# Redesigning a minibinder against a Rieske protein

The target is a Rieske domain-containing protein from Chloroflexota.

Target sequence: MSEYRRVAKTEDIEPGEMKFVREQGTAILLVNVDGNIYALSDFCTHSRCYLHEGKLKGKTLTCRCHFAEFDVTTGGVLGPPAKRSLVTYPVKVEGKHILVAI

Starting binder sequence: SETAKERAQIERTQDNMLEMPATDMLNALENFAERAETLSMHRIAVRLFQHFEKLRREHPEKFKDVDEEQERRLKRKIERFIRILRAQ

Folding the sequences together gives this model.
């Protein structure tokens, strides 16, 4: 059973920014795309690379280790060599708080 | 031939490469090339390596710490991809 937990504040992540958080041992990447907050696994699906060290342009995240590309709004693969989508997590915003269900 | 999806990835990655440390850039190119199983990935790898060489010529100080043997190994793999692409 998933439970929403506060992981960050809305002021911590401006549009176009990413924020790494660790919650209950899970590495989570928070991403702000045009005011909307998304939560994904911080690990690239085929390597041990941290996605928060990559580059976000619009909704496209490029992994720095292999140049794999992902759509952060869906977790979907946009470019090789990645073959599987990123794990995503439900997100909601309550007041100034960002909550994620793991 | 090159697709719109390939071209978009090449352009985004080329733009991102300017902001990477040179050693990370070479490592990422090598990792991509090691996984390049399709003609599309061969084309992407070739284009990104050519951009790496262009950046190295334009910014020699930024690339002073690049492992030259690693680069030569990668170049040989890229030359093989070029031969494969020309044989199509």
């Amino acid at each position: 059973m998933s439970e929403y937990r506060r992981v960050a504040k809305t002021e911590d992540i401006e549009p176009g920014e990413m924020k790494f958080v660790r919650e209950q041992g899970t590495a989570i990447l928070l991403v702000n795309v045009d005011g909307n907050i998304y939560a994904l696994s911080d690990f690239c699906t085929h390597s041990r690379c941290y996605l928060h060290e990559g580059k976000l342009k619009g909704k496209t995240l490029t992994c720095r280790c292999h140049f794999a590309e992902f759509d952060v709004t869906t977790g979907g693969v946009l470019g090789p060599p990645a073959k599987r989508s990123l794990v995503t997590y439900p997100v909601k915003v309550e007041g100034k708080h960002i909550l994620v269900a793991i | 031939s090159e697709t719109a999806k390939e071209r978009a990835q090449i352009e985004r990655t080329q733009d991102n490469m300017l902001e990477m440390p040179a050693t990370d850039m070479l490592n990422a190119l090598e990792n991509f090339a090691e996984r390049a199983e399709t003609l599309s990935m061969h084309r992407i790898a070739v284009r990104l390596f050519q951009h790496f060489e262009k950046l190295r010529r334009e910014h020699p100080e930024k690339f002073k710490d690049v492992d030259e043997e690693q680069e030569r190994r990668l170049k040989r793999k890229i030359e093989r991809f070029i031969r494969i692409l020309r044989a199509q």

All structures and outcomes here are computed, and none has been confirmed by experiment.

## 1. What does D15K do to a charge pair?

D15, on the binder's first helix, forms a salt bridge with target K57. Lysine here is predicted to be damaging, so the starting design remains the current lead. K15 only grazes K57, probably because attraction has turned into repulsion.

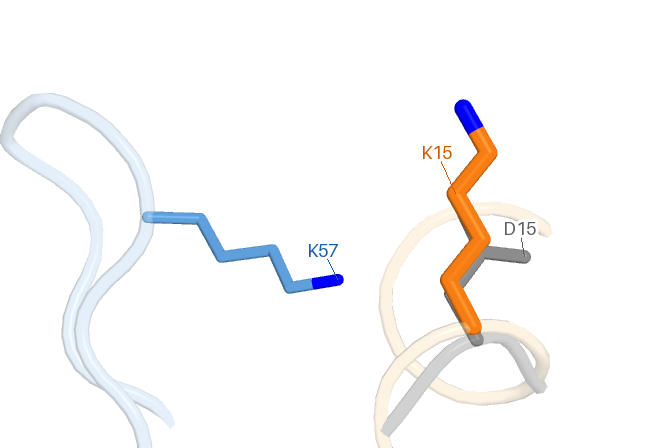
D15K beside target K57, with the old side chain gray, the new one orange and the target's residues blue. These views use one predicted model apiece and draw its polar contacts as dashes; the text goes by what most predictions agree on, which may be fewer bonds.

## 2. How does the shorter amide of Q9N fare?

Binder Q9, in helix 1, hydrogen-bonds to the backbone of target F67 and P80 and lies against E69 and P80. The modelled interface deteriorates sharply, and the variant cannot be placed reliably. Asparagine, one methylene shorter, may not reach those backbone partners.

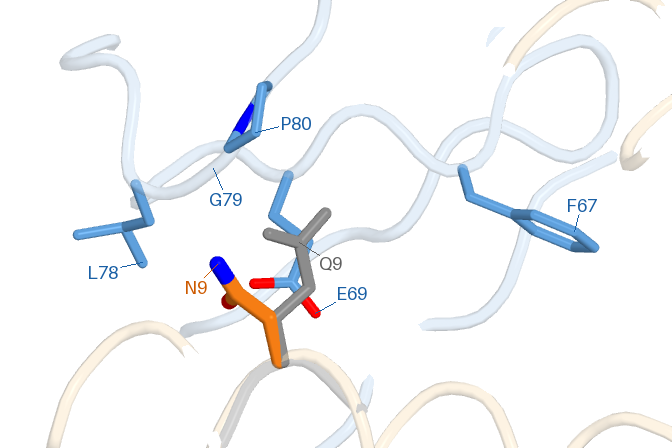
Q9N laid onto the earlier pose, near target F67, E69 and P80.

## 3. What follows from R12P?

R12, in binder helix 1, rests on target T60 and pairs with E69. The substitution is predicted to be highly deleterious, leaving the binding position uncertain. Proline removes the positive charge and tends to disrupt helices, and either could be responsible.

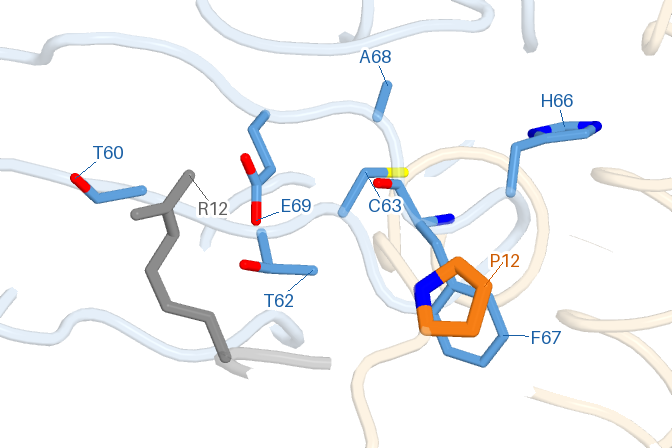
R12P laid onto the earlier pose, near target T60, T62 and E69.

## 4. What about R12A/N16D?

While binder R12 holds target T60 and E69, N16, a turn further along, touches K55 and hydrogen-bonds to K57 and T62. The pair is predicted to be severely damaging, and no dependable arrangement emerges. Alanine cannot form a salt bridge and aspartate lacks the amide's hydrogen-bond donor, but their effects cannot be separated.

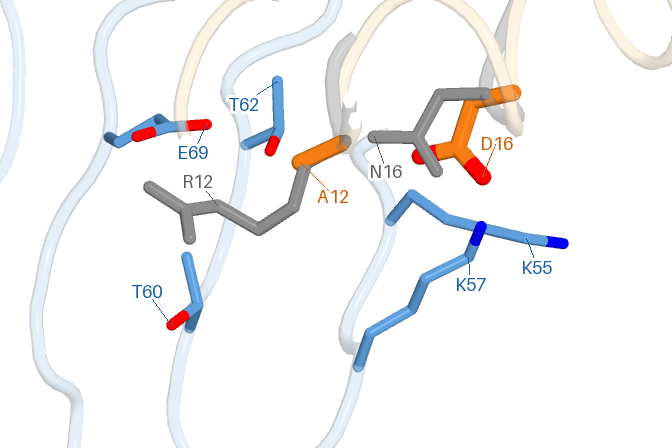
R12A/N16D laid onto the earlier pose, near target K55, K57, T60, T62 and E69.

## 5. Does side-chain length matter in D15E?

This substitution lengthens the binder acid that pairs with target K57. The modelled interface improves, and the variant becomes the current lead. E15 keeps the salt bridge, and its extra reach may allow a more comfortable geometry.

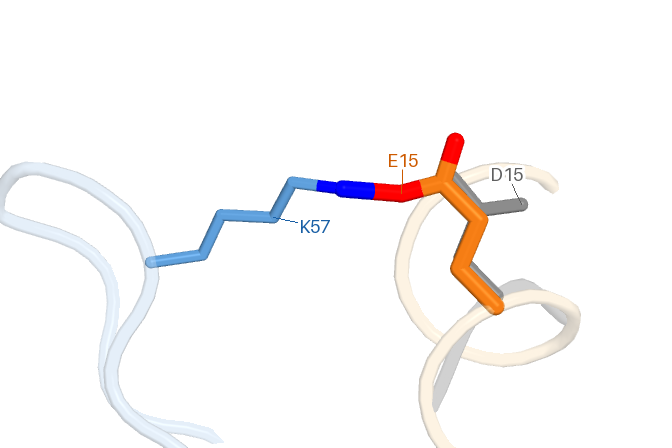
D15E beside target K57.

## 6. How does N16E compare?

In the current lead, binder N16 touches target K55 and hydrogen-bonds to T62. Glutamate is predicted to be deleterious and is not kept. It contacts both residues but loses the hydrogen bond, suggesting that a charge is poorly accommodated here despite the nearby lysine.

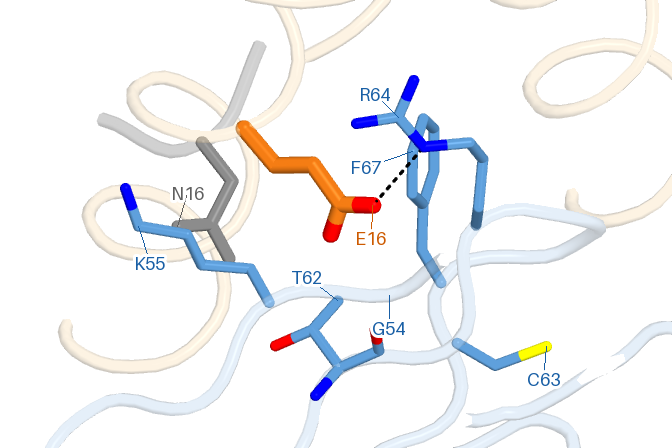
N16E among target K55, T62, R64 and F67.

## 7. What does R35H change?

R35, in binder helix 2, lies against target H46, H66 and P81. With histidine, the modelled interface deteriorates. Only the H46 contact survives, probably because the short ring cannot span the same surface.

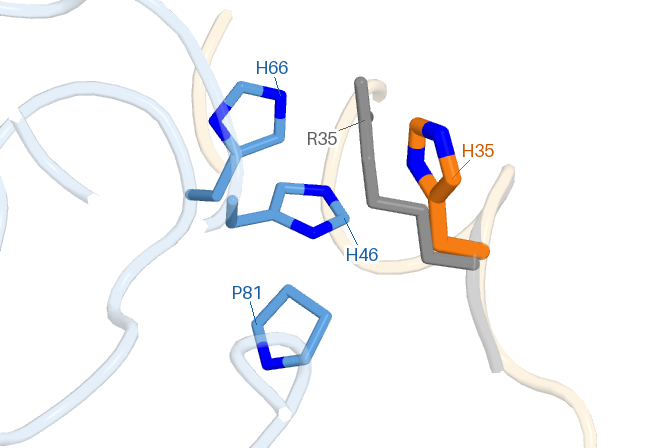
R35H near target H46, H66 and P81.

## 8. What is the effect of M25L?

Binder M25, in helix 2, just brushes target F67. Leucine is predicted to be damaging. Its own contact is equally faint, but binder N16 loses its hydrogen bond to T62 and binder M17 leaves F67. The branched side chain may shift the neighbouring helix.

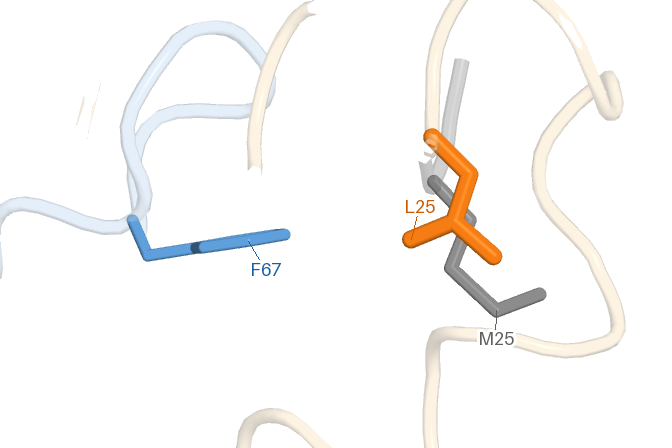
M25L near target F67.

## 9. How does the binder respond to R35Q/L48E?

Binder R35 meets target H46, H66 and P81, while L48, in helix 3, leans on target F67. Together the substitutions are predicted to be strongly deleterious, and the complex has no trustworthy model. A charge beside the aromatic ring is a plausible cause, though shortening residue 35 may contribute.

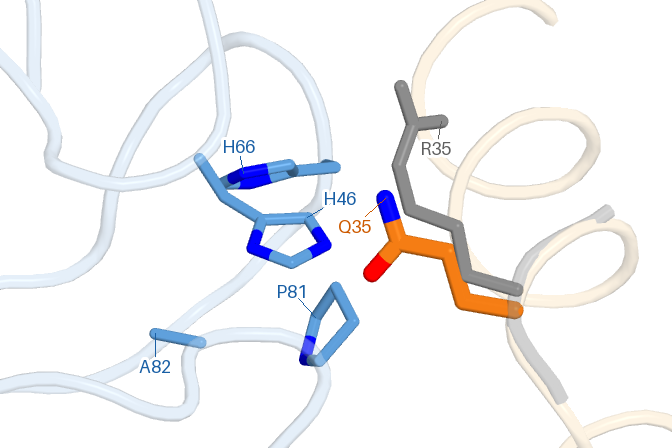
R35Q laid onto the earlier pose, near target H46, H66 and P81.

## 10. What happens when N16L replaces a polar side chain?

Binder N16 still contacts target K55 and hydrogen-bonds to T62. Leucine is predicted to be highly advantageous, making this variant the current lead.

L16 nestles against K55, T62, R64 and F67. Binder E19 gains contact with K55, and binder M20 and D24 with R64, although Q9 eases away from G79 and P80. Lysine and arginine have long hydrocarbon stems, and covering these and the F67 ring seems to be worth more than the hydrogen bond.

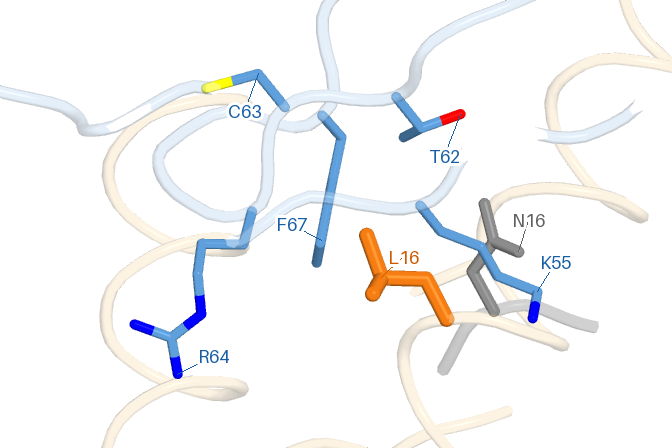
N16L among target K55, T62, R64 and F67.

## 11. How does R35H behave in this background?

With L16 in place, binder R35 rests only on target P81. Histidine is again predicted to be deleterious. It touches H46 instead, which suggests that this contact is a poor substitute for reaching P81.

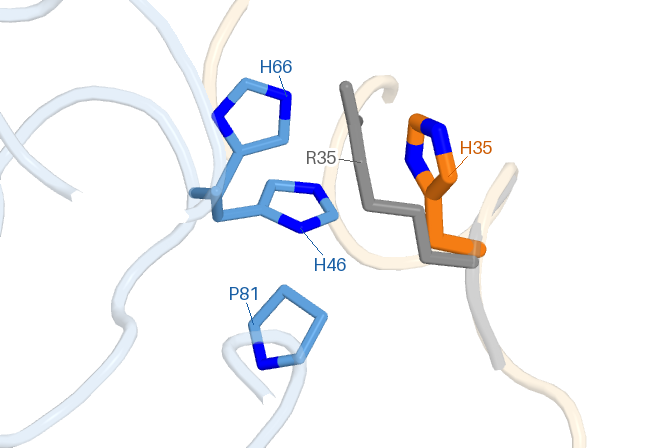
R35H in the L16 background, near target H46, H66 and P81.

## 12. What does the charge reversal E19R do?

E19, at the end of binder helix 1, lies along target K55 and forms a salt bridge with it. The modelled interface deteriorates. R19 puts a positive charge close to the lysine, so repulsion is the likely reason.

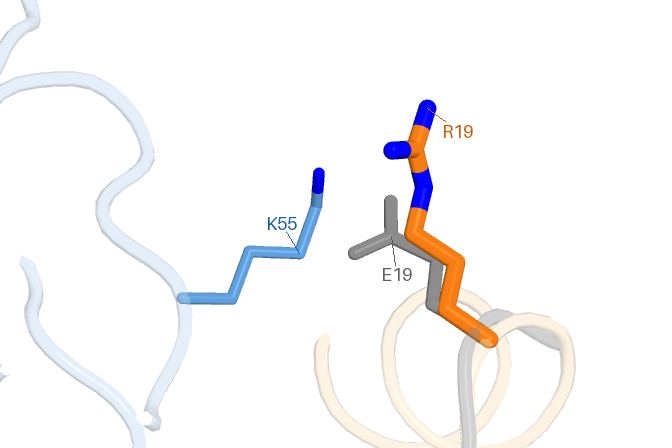
E19R beside target K55.

## 13. What comes of K5M/M41I?

Binder K5, in helix 1, skims target L78, and M41, in helix 3, covers target P80 and P81. This combination is predicted to be very damaging.

M5 remains peripheral, and I41 touches P80 alone. Binder F32 gains F67, while binder D24 stops lying against R64. Isoleucine may be too short to cover both prolines, but neither substitution is tested alone.

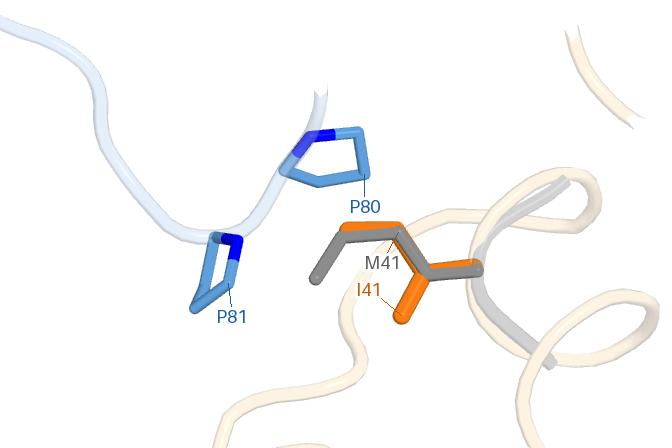
M41I beside target P80 and P81.

## 14. How does A28D affect the interface?

The small A28, in binder helix 2, sits against target C65 and F67. The modelled interface deteriorates greatly, and the binder's placement becomes unreliable. Aspartate probably forces both bulk and charge into a tight, nonpolar spot.

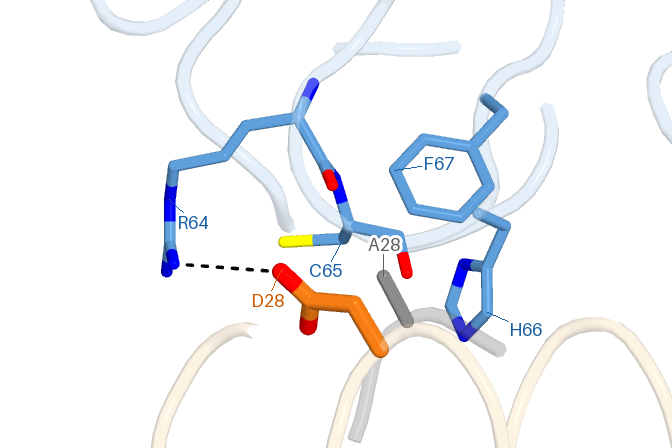
A28D near target C65, H66 and F67.

## 15. What do the aromatic rings of L16F/H42F bring?

Binder L16 touches target K55, T62, R64 and F67, whereas H42, in helix 3, makes no lasting target contact. The pair is predicted to be beneficial and is carried forward in the current lead.

F16 keeps K55, T62 and R64 and exchanges F67 for G54, while binder M20 and D24 lose their close packing against R64. F42 also lacks a stable target contact. The broad ring at 16 may suit this surface, but F42 could help through the binder's fold, so neither earns sole credit.

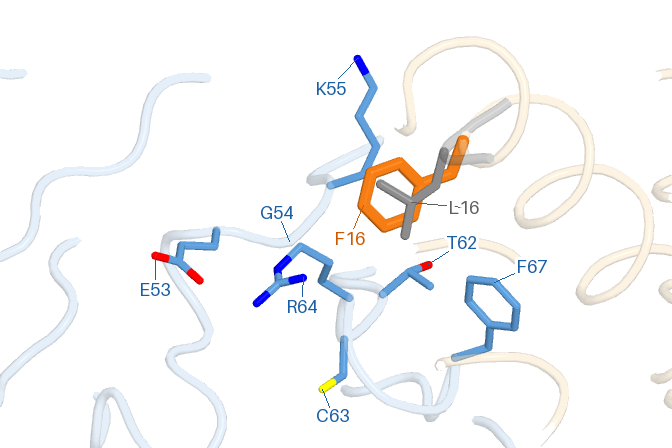
L16F among target G54, K55, T62, R64 and F67.

## 16. What is the result of Q9P/F16E?

Binder Q9 hydrogen-bonds to the backbone of target F67 and P80, and F16 covers G54, K55, T62 and R64. The variant is predicted to be severely deleterious, with no credible docked structure. Proline cannot make glutamine's hydrogen bonds, and glutamate gives up nonpolar coverage, so both may contribute.

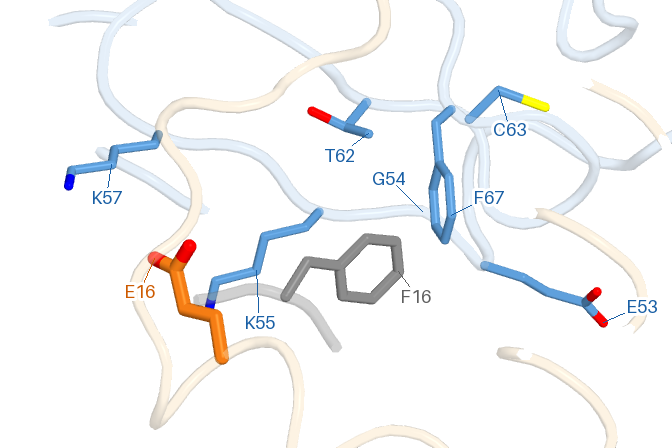
F16E laid onto the earlier pose, near target G54, K55 and T62.

## 17. What does T13W do beside F67?

T13, in binder helix 1, sits against target F67. Tryptophan is predicted to be highly damaging, and how the chains meet becomes unclear. Its large ring system probably does not fit the space that threonine occupies.

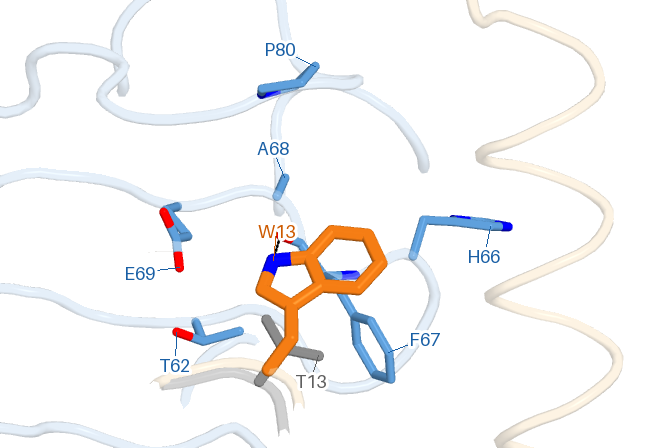
T13W near target T62, F67, E69 and P80.

## 18. And the flexible side chain of T13M?

Methionine now replaces the same binder threonine against target F67. The modelled interface deteriorates markedly.

M13 touches F67 and E69, binder F16 gains F67, and binder R35 gains H46. However, binder Q9 loses its hydrogen bonds to the F67 and P80 backbone. Extra bulk at 13 seems to displace Q9, at a cost that the added contacts do not repay.

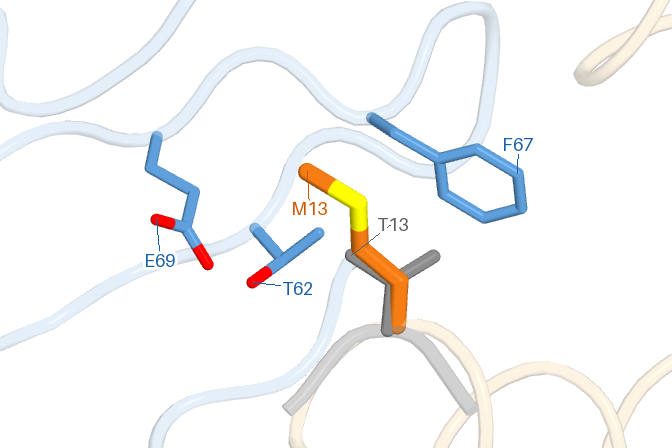
T13M near target T62, F67 and E69.

## 19. How does D24E/E37P fare?

Binder D24, in helix 2, forms a salt bridge with target R64, and E37, in the following loop, forms one with target K83. The variant is predicted to be deleterious and is not kept.

E24 preserves its bridge, but P37 has no persistent partner. Binder R35 also leaves P81, while F16 gains F67. Losing the K83 bridge or stiffening the loop could explain the result, though D24E may share the blame.

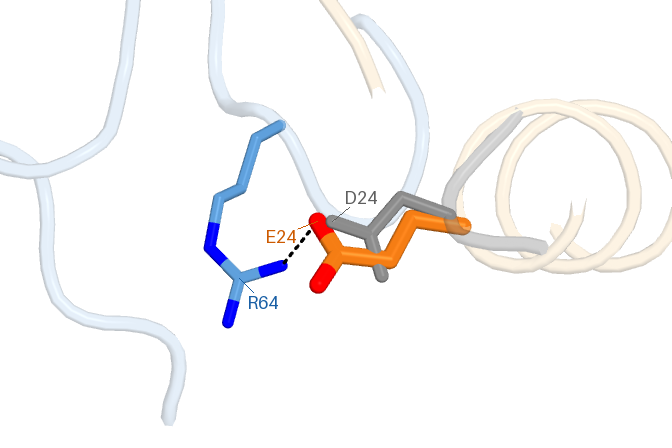
D24E beside target R64.

## What does this target want from a binder?

The best design carries D15E/N16F/H42F, and its confidently modelled interface is predicted to be far better than the starting one.

Final binder sequence: SETAKERAQIERTQEFMLEMPATDMLNALENFAERAETLSMFRIAVRLFQHFEKLRREHPEKFKDVDEEQERRLKRKIERFIRILRAQ

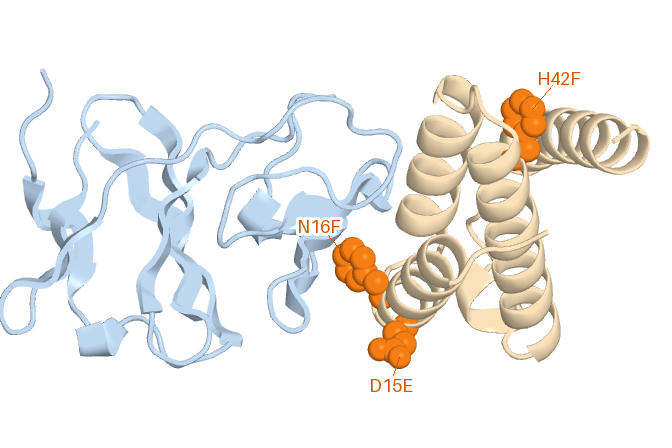
The final complex, with the target pale blue, the binder pale orange and side chains that differ from the start as orange spheres.

The predictions favor a nonpolar centre around target F67, supplied by binder T13, M17, M20, A28, L29 and L48, with F32 and M41 covering target P80 and P81. Positions 13 and 28 appear to need small side chains. Position 16 favors a large hydrophobic one, leucine or, alongside H42F, phenylalanine.

Around this centre, the models favor glutamine at 9 for bonding to the target's backbone and arginine at 35 for reaching P81. They also favor complementary charges: binder R12 with target E69, E15 with K57, E19 with K55, D24 with R64 and E37 with K83. The evidence for these pairs is most direct at 15 and 19.

The predictions argue against positive charges facing the target's lysines, acids at 16 or 28, proline within helix 1, and any added bulk that pulls Q9 from its backbone partners.